Side-chain edits in a nanobody designed against a bacterial RyR domain-containing protein

Target, a bacterial RyR domain-containing protein (possibly a single domain of it): MAGNSLYEGIPNELLQCVEELAKHVHDMWAEEKKRQGWSYGLHRDDTKKTSPCLIPYEDLPDYEKDYDRVTAVETIKFLINNGYTITKK

Starting nanobody: QVQLQESGGGLVQAGGSLRLSCAVSGITFSISHLYWYRQAPGKQRELVAIIYINGYIKYADSAKGRFTISRDNTKNTVYLQMDNLKPEDTAVYYCNADYFKDDYWGQGTQVTVSS

Folding the sequences together gives this model.
């Protein structure tokens, strides 16, 4: 039970950074997909180039936001574990 | 060629247990998020459980406390342990792997829970 937290190992002062980074990662993915001709569709369809995730980050279901939050958390933890200090100016 | 093969379904009495397995090939399993979904006759497919690449786990409310998702990266297999099964758990269960936001689906395995 303890240790099954999405944000384990993330200092409290960086929690907002995790959320902002998760949104940024999603937005960059969505921008590239749209450039490639993809659009929103209820189901993923590689032939029609549709994805249900081609919506704003804020509108994603929580488990889809958690996909991007995992990316952000693991990135920040990698930096910390390799001896970097992260401070907000 | 990506393949997801579910197994372990069957007929079980209410209160019983089943363990589903899903063997995955054709993608790098260790950097895939793994999902179990289910679909009962006449209903929309619904999420049951997720295990992310870093081990974080999420359950649907209907599964919480009764089902356990796990993964074995050495066998490229994701599991769903289902305990205290109820007739309303009757459905086809599907595994899904998300690999760089490309999702791949298995063919499904039938779980039938008799009262």
């Amino acid at each position: 039970m303890a240790g099954n937290s999405l944000y384990e190992g993330i200092p409290n002062e960086l929690l907002q950074c995790v959320e902002e980074l998760a949104k940024h990662v999603h937005d960059m993915w969505a921008e590239e997909k749209k450039r490639q001709g993809w659009s929103y569709g209820l189901h993923r369809d590689d032939t029609k180039k549709t994805s249900p995730c081609l919506i704003p980050y804020e509108d994603l279901p929580d488990y889809e936001k958690d996909y991007d939050r995992v990316t952000a958390v693991e990135t920040i933890k990698f930096l910390i574990n390799n001896g970097y200090t992260i401070t907000k100016k | 060629q990506v393949q997801l093969q579910e197994s372990g379904g069957g007929l079980v009495q209410a209160g019983g247990s089943l363990r589903l397995s899903c063997a995955v090939s054709g993608i790098t399993f260790s950097i895939s998020h793994l999902y179990w979904y289910r679909q009962a006759p006449g209903k929309q497919r619904e999420l049951v459980a997720i295990i992310y690449i870093n081990g974080y786990i999420k359950y649907a409310d209907s599964a919480k406390g009764r089902f356990t998702i796990s993964r074995d990266n050495t066998k490229n297999t994701v599991y769903l342990q289902m305990d205290n099964l109820k007739p309303e758990d009757t459905a086809v269960y599907y595994c899904n792997a998300d690999y760089f936001k490309d999702d791949y689906w298995g063919q499904g395995t039938q779980v039938t829970v008799s009262s």

The target site comprised helical residues, including W29, D62, Y63, D66, Y67, D68, V70 and E74, and loop residues, including N4, S5, L6 and R44. All three binding loops of the starting nanobody (CDR1 to CDR3) reached it. Nothing was tested at the bench, so all structures and effects on binding are computed predictions. Residues are numbered sequentially along each chain, and every edited position belongs to the binder.

1. In N54L+K101R, the CDR2 asparagine had lain against target V70 and hydrogen-bonded to E74, while the CDR3 lysine had contacted target W29, R44 and Y67 and formed a salt bridge with D68. Predicted affinity decreased sharply from that of the starting design. No reliable pose emerged. Leucine cannot keep the hydrogen bond and arginine needs more room than lysine, so either edit could have been responsible.

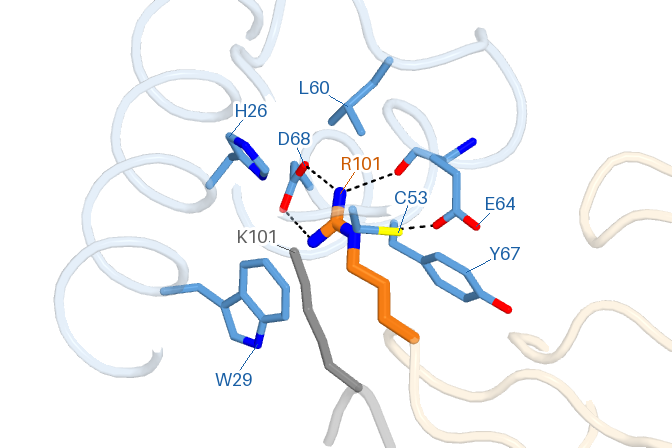
K101R near target W29, Y67 and D68, with the old side chain gray, the new one orange and target residues blue. In every panel, a dashed line is a polar contact in that particular model; only those that persist from model to model count as bonds in the text.

2. Y52L+Y56E replaced two CDR2 tyrosines. Y52 had hydrogen-bonded to the backbone of target Y63 and rested on D66, Y67 and V70; Y56 had covered target N4, S5 and L6. The candidate was predicted to bind far worse and could not be placed with confidence, perhaps because neither replacement offers a broad aromatic face.

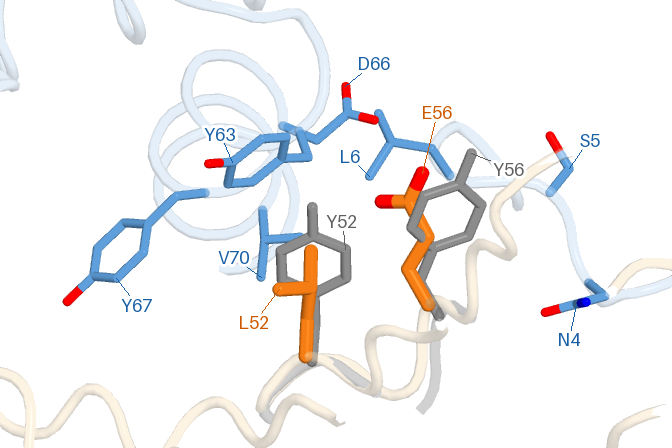
Y52L+Y56E overlaid on the earlier pose, with target L6, Y63 and Y67.

3. Y52W+D102E altered the same Y52, along with the CDR3 aspartate that had paired with target R44. This candidate was far inferior by the score, and its pose was uncertain. Glutamate keeps the charge, so suspicion fell more on tryptophan, which is bulkier than tyrosine and lacks its hydroxyl.

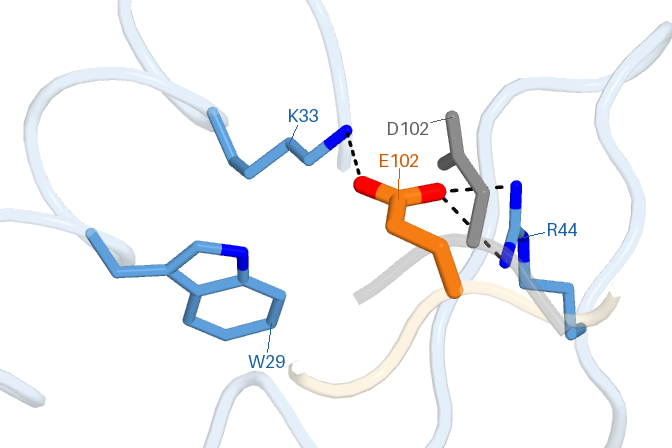
D102E beside target W29, K33 and R44.

4. Y35D+I53V changed a CDR1 tyrosine lying against target Y63 and a CDR2 isoleucine that grazed target V70. Predicted affinity was essentially unchanged, and the starting design was kept. D35 hydrogen-bonded to target Y67 and V53 remained peripheral. The new bond may have been offset by contacts that binder K101 lost with target R44 and Y67.

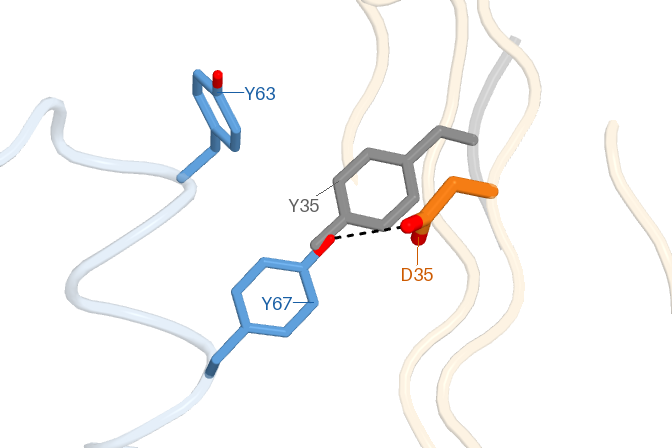
Y35D beside target Y63 and Y67.

5. Y35S+I53Y replaced the same neighbors of target Y63 and V70. The candidate was predicted to bind better and became the best design so far. S35 only brushed target Y67, whereas Y53 lay against target V70 and E74. The larger ring plausibly covered surface that isoleucine had missed, although its effect was not separated from that of Y35S.

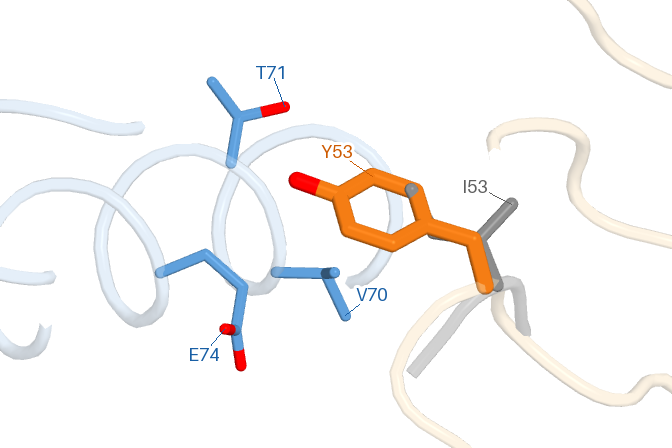
I53Y beside target V70, T71 and E74.

6. Y53W+Y56P exchanged the new tyrosine on target V70 and E74 and the one on target S5 and L6. Predicted affinity was much lower than for candidate 5, with no dependable pose. Proline may have distorted CDR2 while removing an aromatic contact, or tryptophan may have been too large.

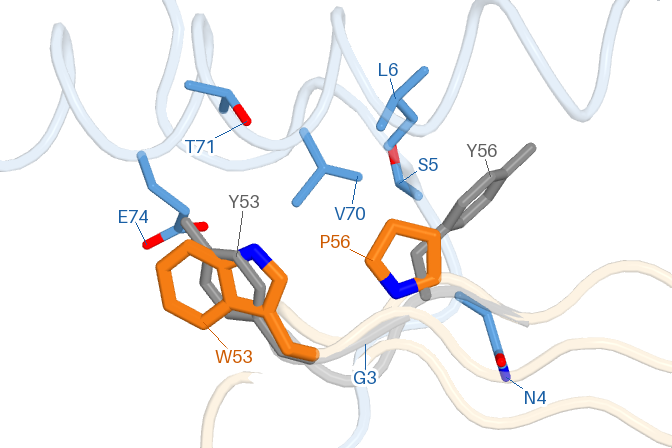
Y53W+Y56P overlaid on the earlier pose, with target S5, L6, V70 and E74.

7. Y53L+Y56G took the same rings away from target V70 and E74 and from target S5 and L6. The candidate was predicted to bind much worse, and its position on the target was unresolved. Lost packing surface and a more flexible glycine-containing loop were both plausible causes.

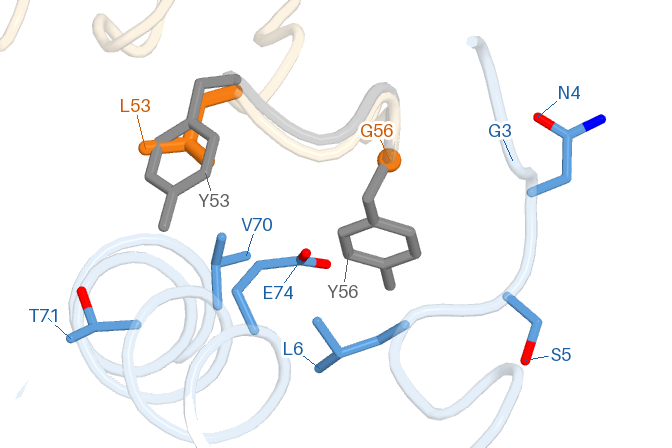
Y53L+Y56G overlaid on the earlier pose, with target S5, L6, V70 and E74.

8. In I50L+K101A, the CDR2 isoleucine had touched target Y67, and the lysine had lain on target W29 and paired with D68. The score rated the candidate about equal to candidate 5, which was retained. L50 preserved the contact, but A101 scarcely reached target W29 and R44. The lysine's salt bridge thus seemed dispensable in this background.

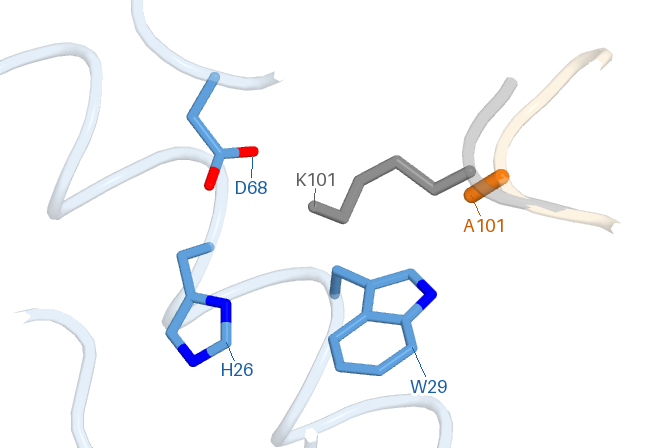
K101A near target H26, W29 and D68.

9. H33W+K58E edited a CDR1 histidine resting on target Y67 and V70, and a CDR2 lysine that touched target Y63 and formed salt bridges with D62 and D66. Predicted affinity decreased greatly, and no trustworthy complex was obtained. Glutamate was probably repelled by the target's aspartates, though tryptophan could also have crowded the helix.

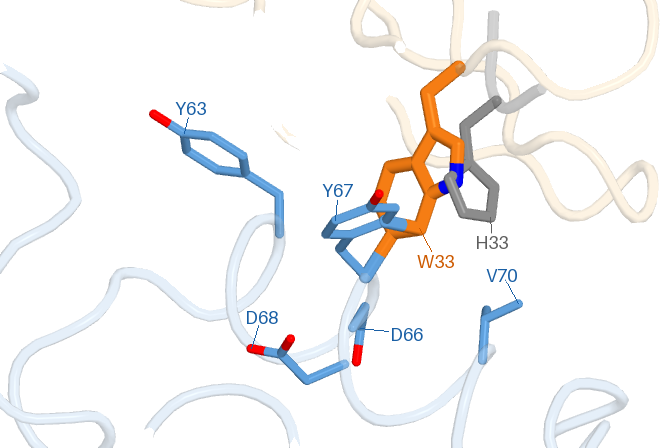
H33W near target Y63, Y67 and V70.

10. Y53L+K101G removed the ring on target V70 and E74 and the lysine at target W29 and D68. The result was greatly inferior by the score and lacked a convincing pose. Since alanine had been tolerated at 101, the missing ring or a loosened CDR3 seemed a likelier cause than the missing charge.

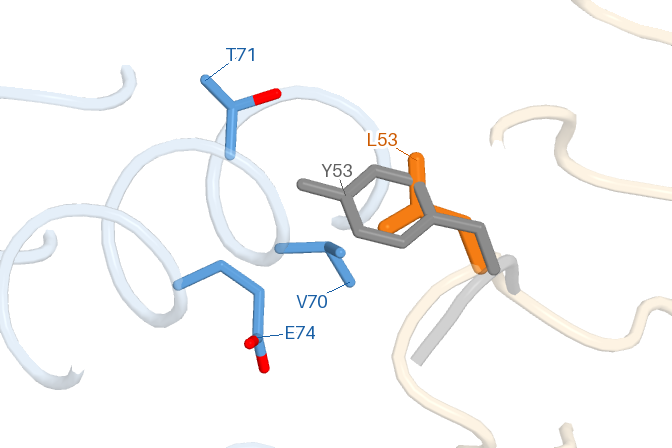
Y53L overlaid on the earlier pose, with target V70, T71 and E74.

11. I50Q+G55S changed the isoleucine against target Y67 and a CDR2 glycine that skimmed target M1 and A2. The candidate was predicted to bind worse. Q50 hardly met target Y63, S55 found no consistent partner, and the pose shifted. Despite new contacts elsewhere, binder Y52 lost its hold on target Y63 and Y67. A polar amide at 50 may have suited these aromatic residues poorly, or serine may have strained the loop.

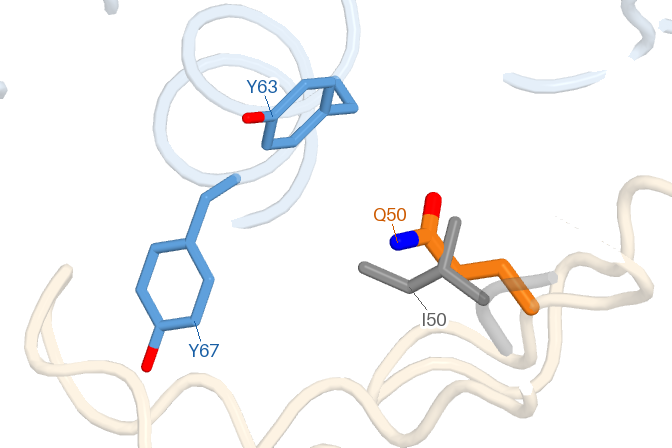
I50Q beside target Y63 and Y67.

12. Y56E+K101G replaced the tyrosine on target S5 and L6 and the lysine at target W29 and D68. Predicted affinity was far lower, and the binding mode was undetermined. Each edit had already appeared in a similarly poor candidate, so neither the lost ring nor the added flexibility could be singled out.

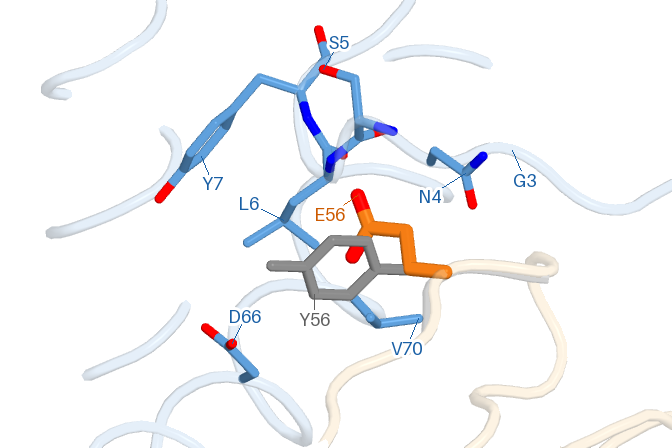
Y56E overlaid on the earlier pose, with target S5, L6 and D66.

13. H33L+K58R altered the histidine on target Y67 and V70 and the lysine bridging target D62 and D66. Predicted affinity increased, making this the best design so far. L33 lay against target Y67, and R58 kept the salt bridge to target D66. The backbone of binder I31 gained a hydrogen bond to target Y67, while binder Y53 left target E74 to touch Y67 and hydrogen-bond to T71. A compact nonpolar residue and a conserved positive charge may together have improved the fit to the helix.

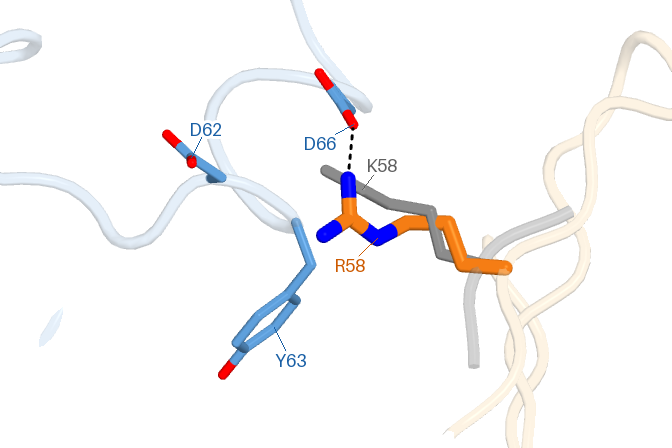
K58R beside target D62, Y63 and D66.

14. L33N+I50T put polar residues where leucine had met target Y67 and isoleucine now met target Y63. By the score, it was inferior to candidate 13. N33 still touched target Y67, but T50 had no lasting contact, and binder I31 and D98 lost their backbone hydrogen bonds to that tyrosine. As in candidate 11, the target's aromatic patch appeared to prefer nonpolar partners.

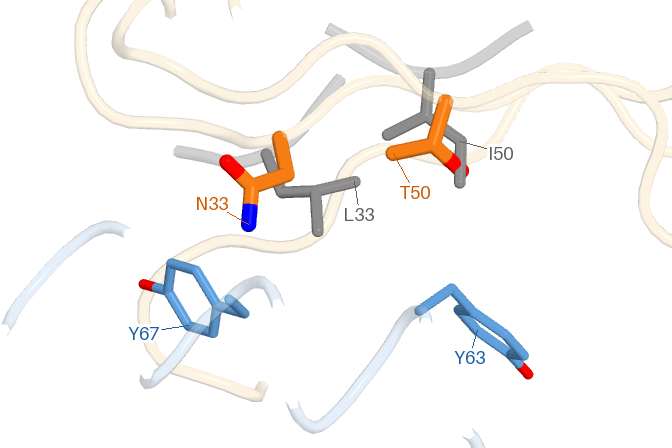
L33N+I50T beside target Y63 and Y67.

15. Y56R+D103R replaced the tyrosine on target S5 and L6 and a CDR3 aspartate whose backbone hydrogen-bonded to target R44. A large decrease in predicted affinity followed. R56 touched target L6 and paired with D66, and R103 hydrogen-bonded to target Y63. These contacts apparently could not compensate for losing the ring, reversing a charge near target R44, or both.

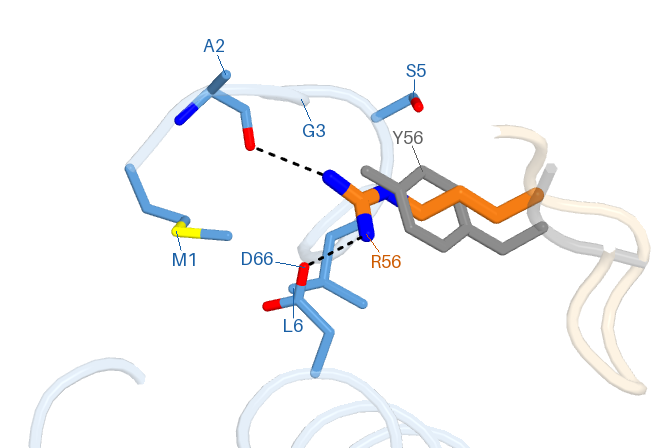
Y56R near target S5, L6 and D66.

16. In I31V+Y104Q, the CDR1 isoleucine had bonded through its backbone to target Y67, and the CDR3 tyrosine had lain against and hydrogen-bonded to target R44. Predicted affinity stayed about level, and neither edit was carried forward. V31 kept the backbone bond, while Q104 only grazed target R44 and D46, suggesting that the tyrosine's contacts had added little.

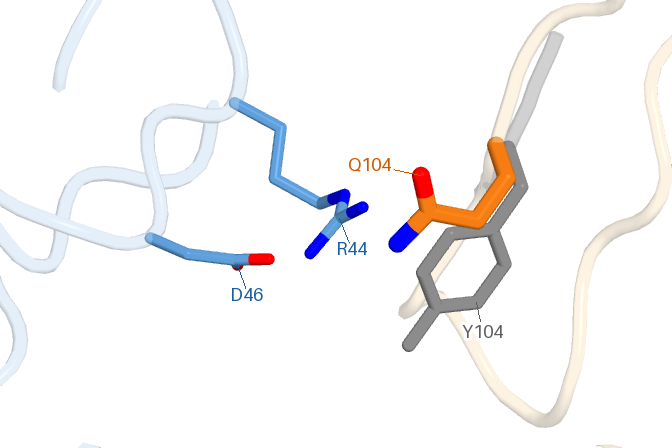
Y104Q near target R44 and D46.

17. S32A+I50M changed a CDR1 serine at the fringe of target Y67 and the isoleucine on target Y63. The candidate was superior by the score and replaced candidate 13 as the best design so far. A32 stayed marginal, and M50 lay against target Y63, now joined by binder R58. Flexible, nonpolar methionine may have fitted that ring better, but the contacts changed too little to settle the cause.

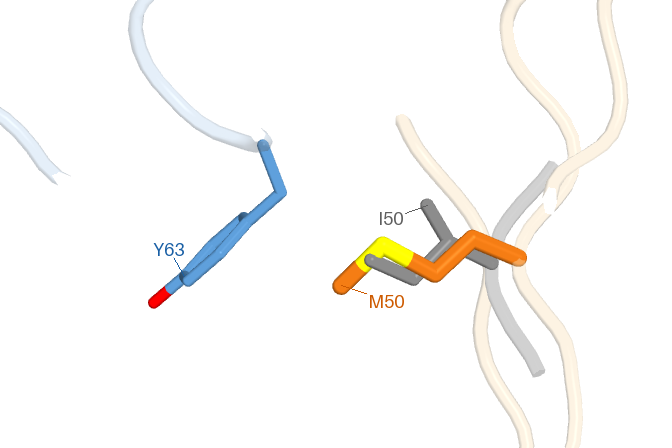
I50M beside target Y63.

18. Y52M+Y56A removed the tyrosine spanning target Y63, D66, Y67 and V70 and the one covering target N4, S5 and L6. It was predicted to bind far worse than candidate 17 and gave no credible pose. As in candidate 2, the loss of the rings and of the hydrogen bond from binder Y52 was the likely reason.

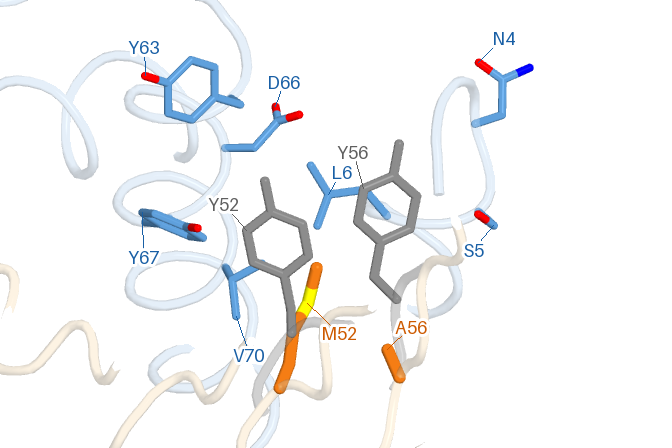
Y52M+Y56A near target L6, Y63, Y67 and V70.

19. D98S+K101T edited CDR3. D98 had contacted target Y67 while sitting near the like charge of E64; K101 had touched target H26, W29 and C53 and paired with D68. Predicted affinity was much lower. S98 barely reached target E64, T101 retained only target W29 and C53, and binder F100 and D103 lost backbone bonds to target Y67 and R44, respectively. Given the earlier tolerance of K101A, D98 may have supported the loop, although the lysine could have mattered more in this background.

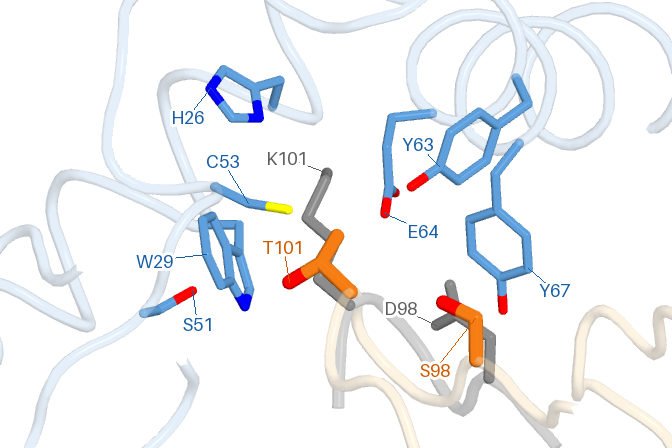
D98S+K101T near target H26, W29, C53, E64 and Y67.

The best design overall was candidate 17, which carried S32A+H33L+Y35S+I50M+I53Y+K58R and was predicted to bind far better than the start, in a confidently modelled pose.

Final nanobody: QVQLQESGGGLVQAGGSLRLSCAVSGITFSIALLSWYRQAPGKQRELVAMIYYNGYIRYADSAKGRFTISRDNTKNTVYLQMDNLKPEDTAVYYCNADYFKDDYWGQGTQVTVSS

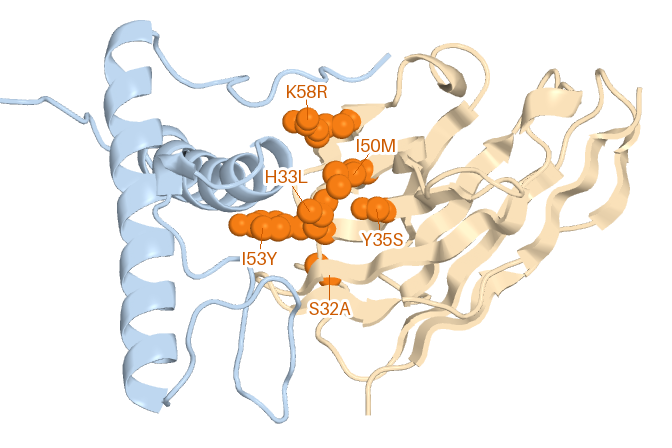
The final complex, with the target pale blue, the binder pale orange and side chains differing from the start as orange spheres.

Because edits came in pairs, the preferences of single positions remain inferences. The predictions favored a binder centered on target Y63, Y67 and V70, with tyrosines at binder 52 and 53 on that helix and another at 56 on the target's N-terminal loop. They favored nonpolar side chains of moderate size at binder 33 and 50, namely leucine and methionine, and a positive residue at 58 facing target D66. The best design also kept binder N54 bonded to target E74, D98 against target Y67, K101 near target W29 and D68, and the acidic D102 and D103 by target R44. Binder positions 31, 35 and 104 tolerated change, as did 101 when alanine was tried. The predictions disfavored candidates that replaced the binder's tyrosines at 52, 53 or 56, made 50 polar, reversed the charge at 58 or 103, or put glycine or proline into the contacting loops.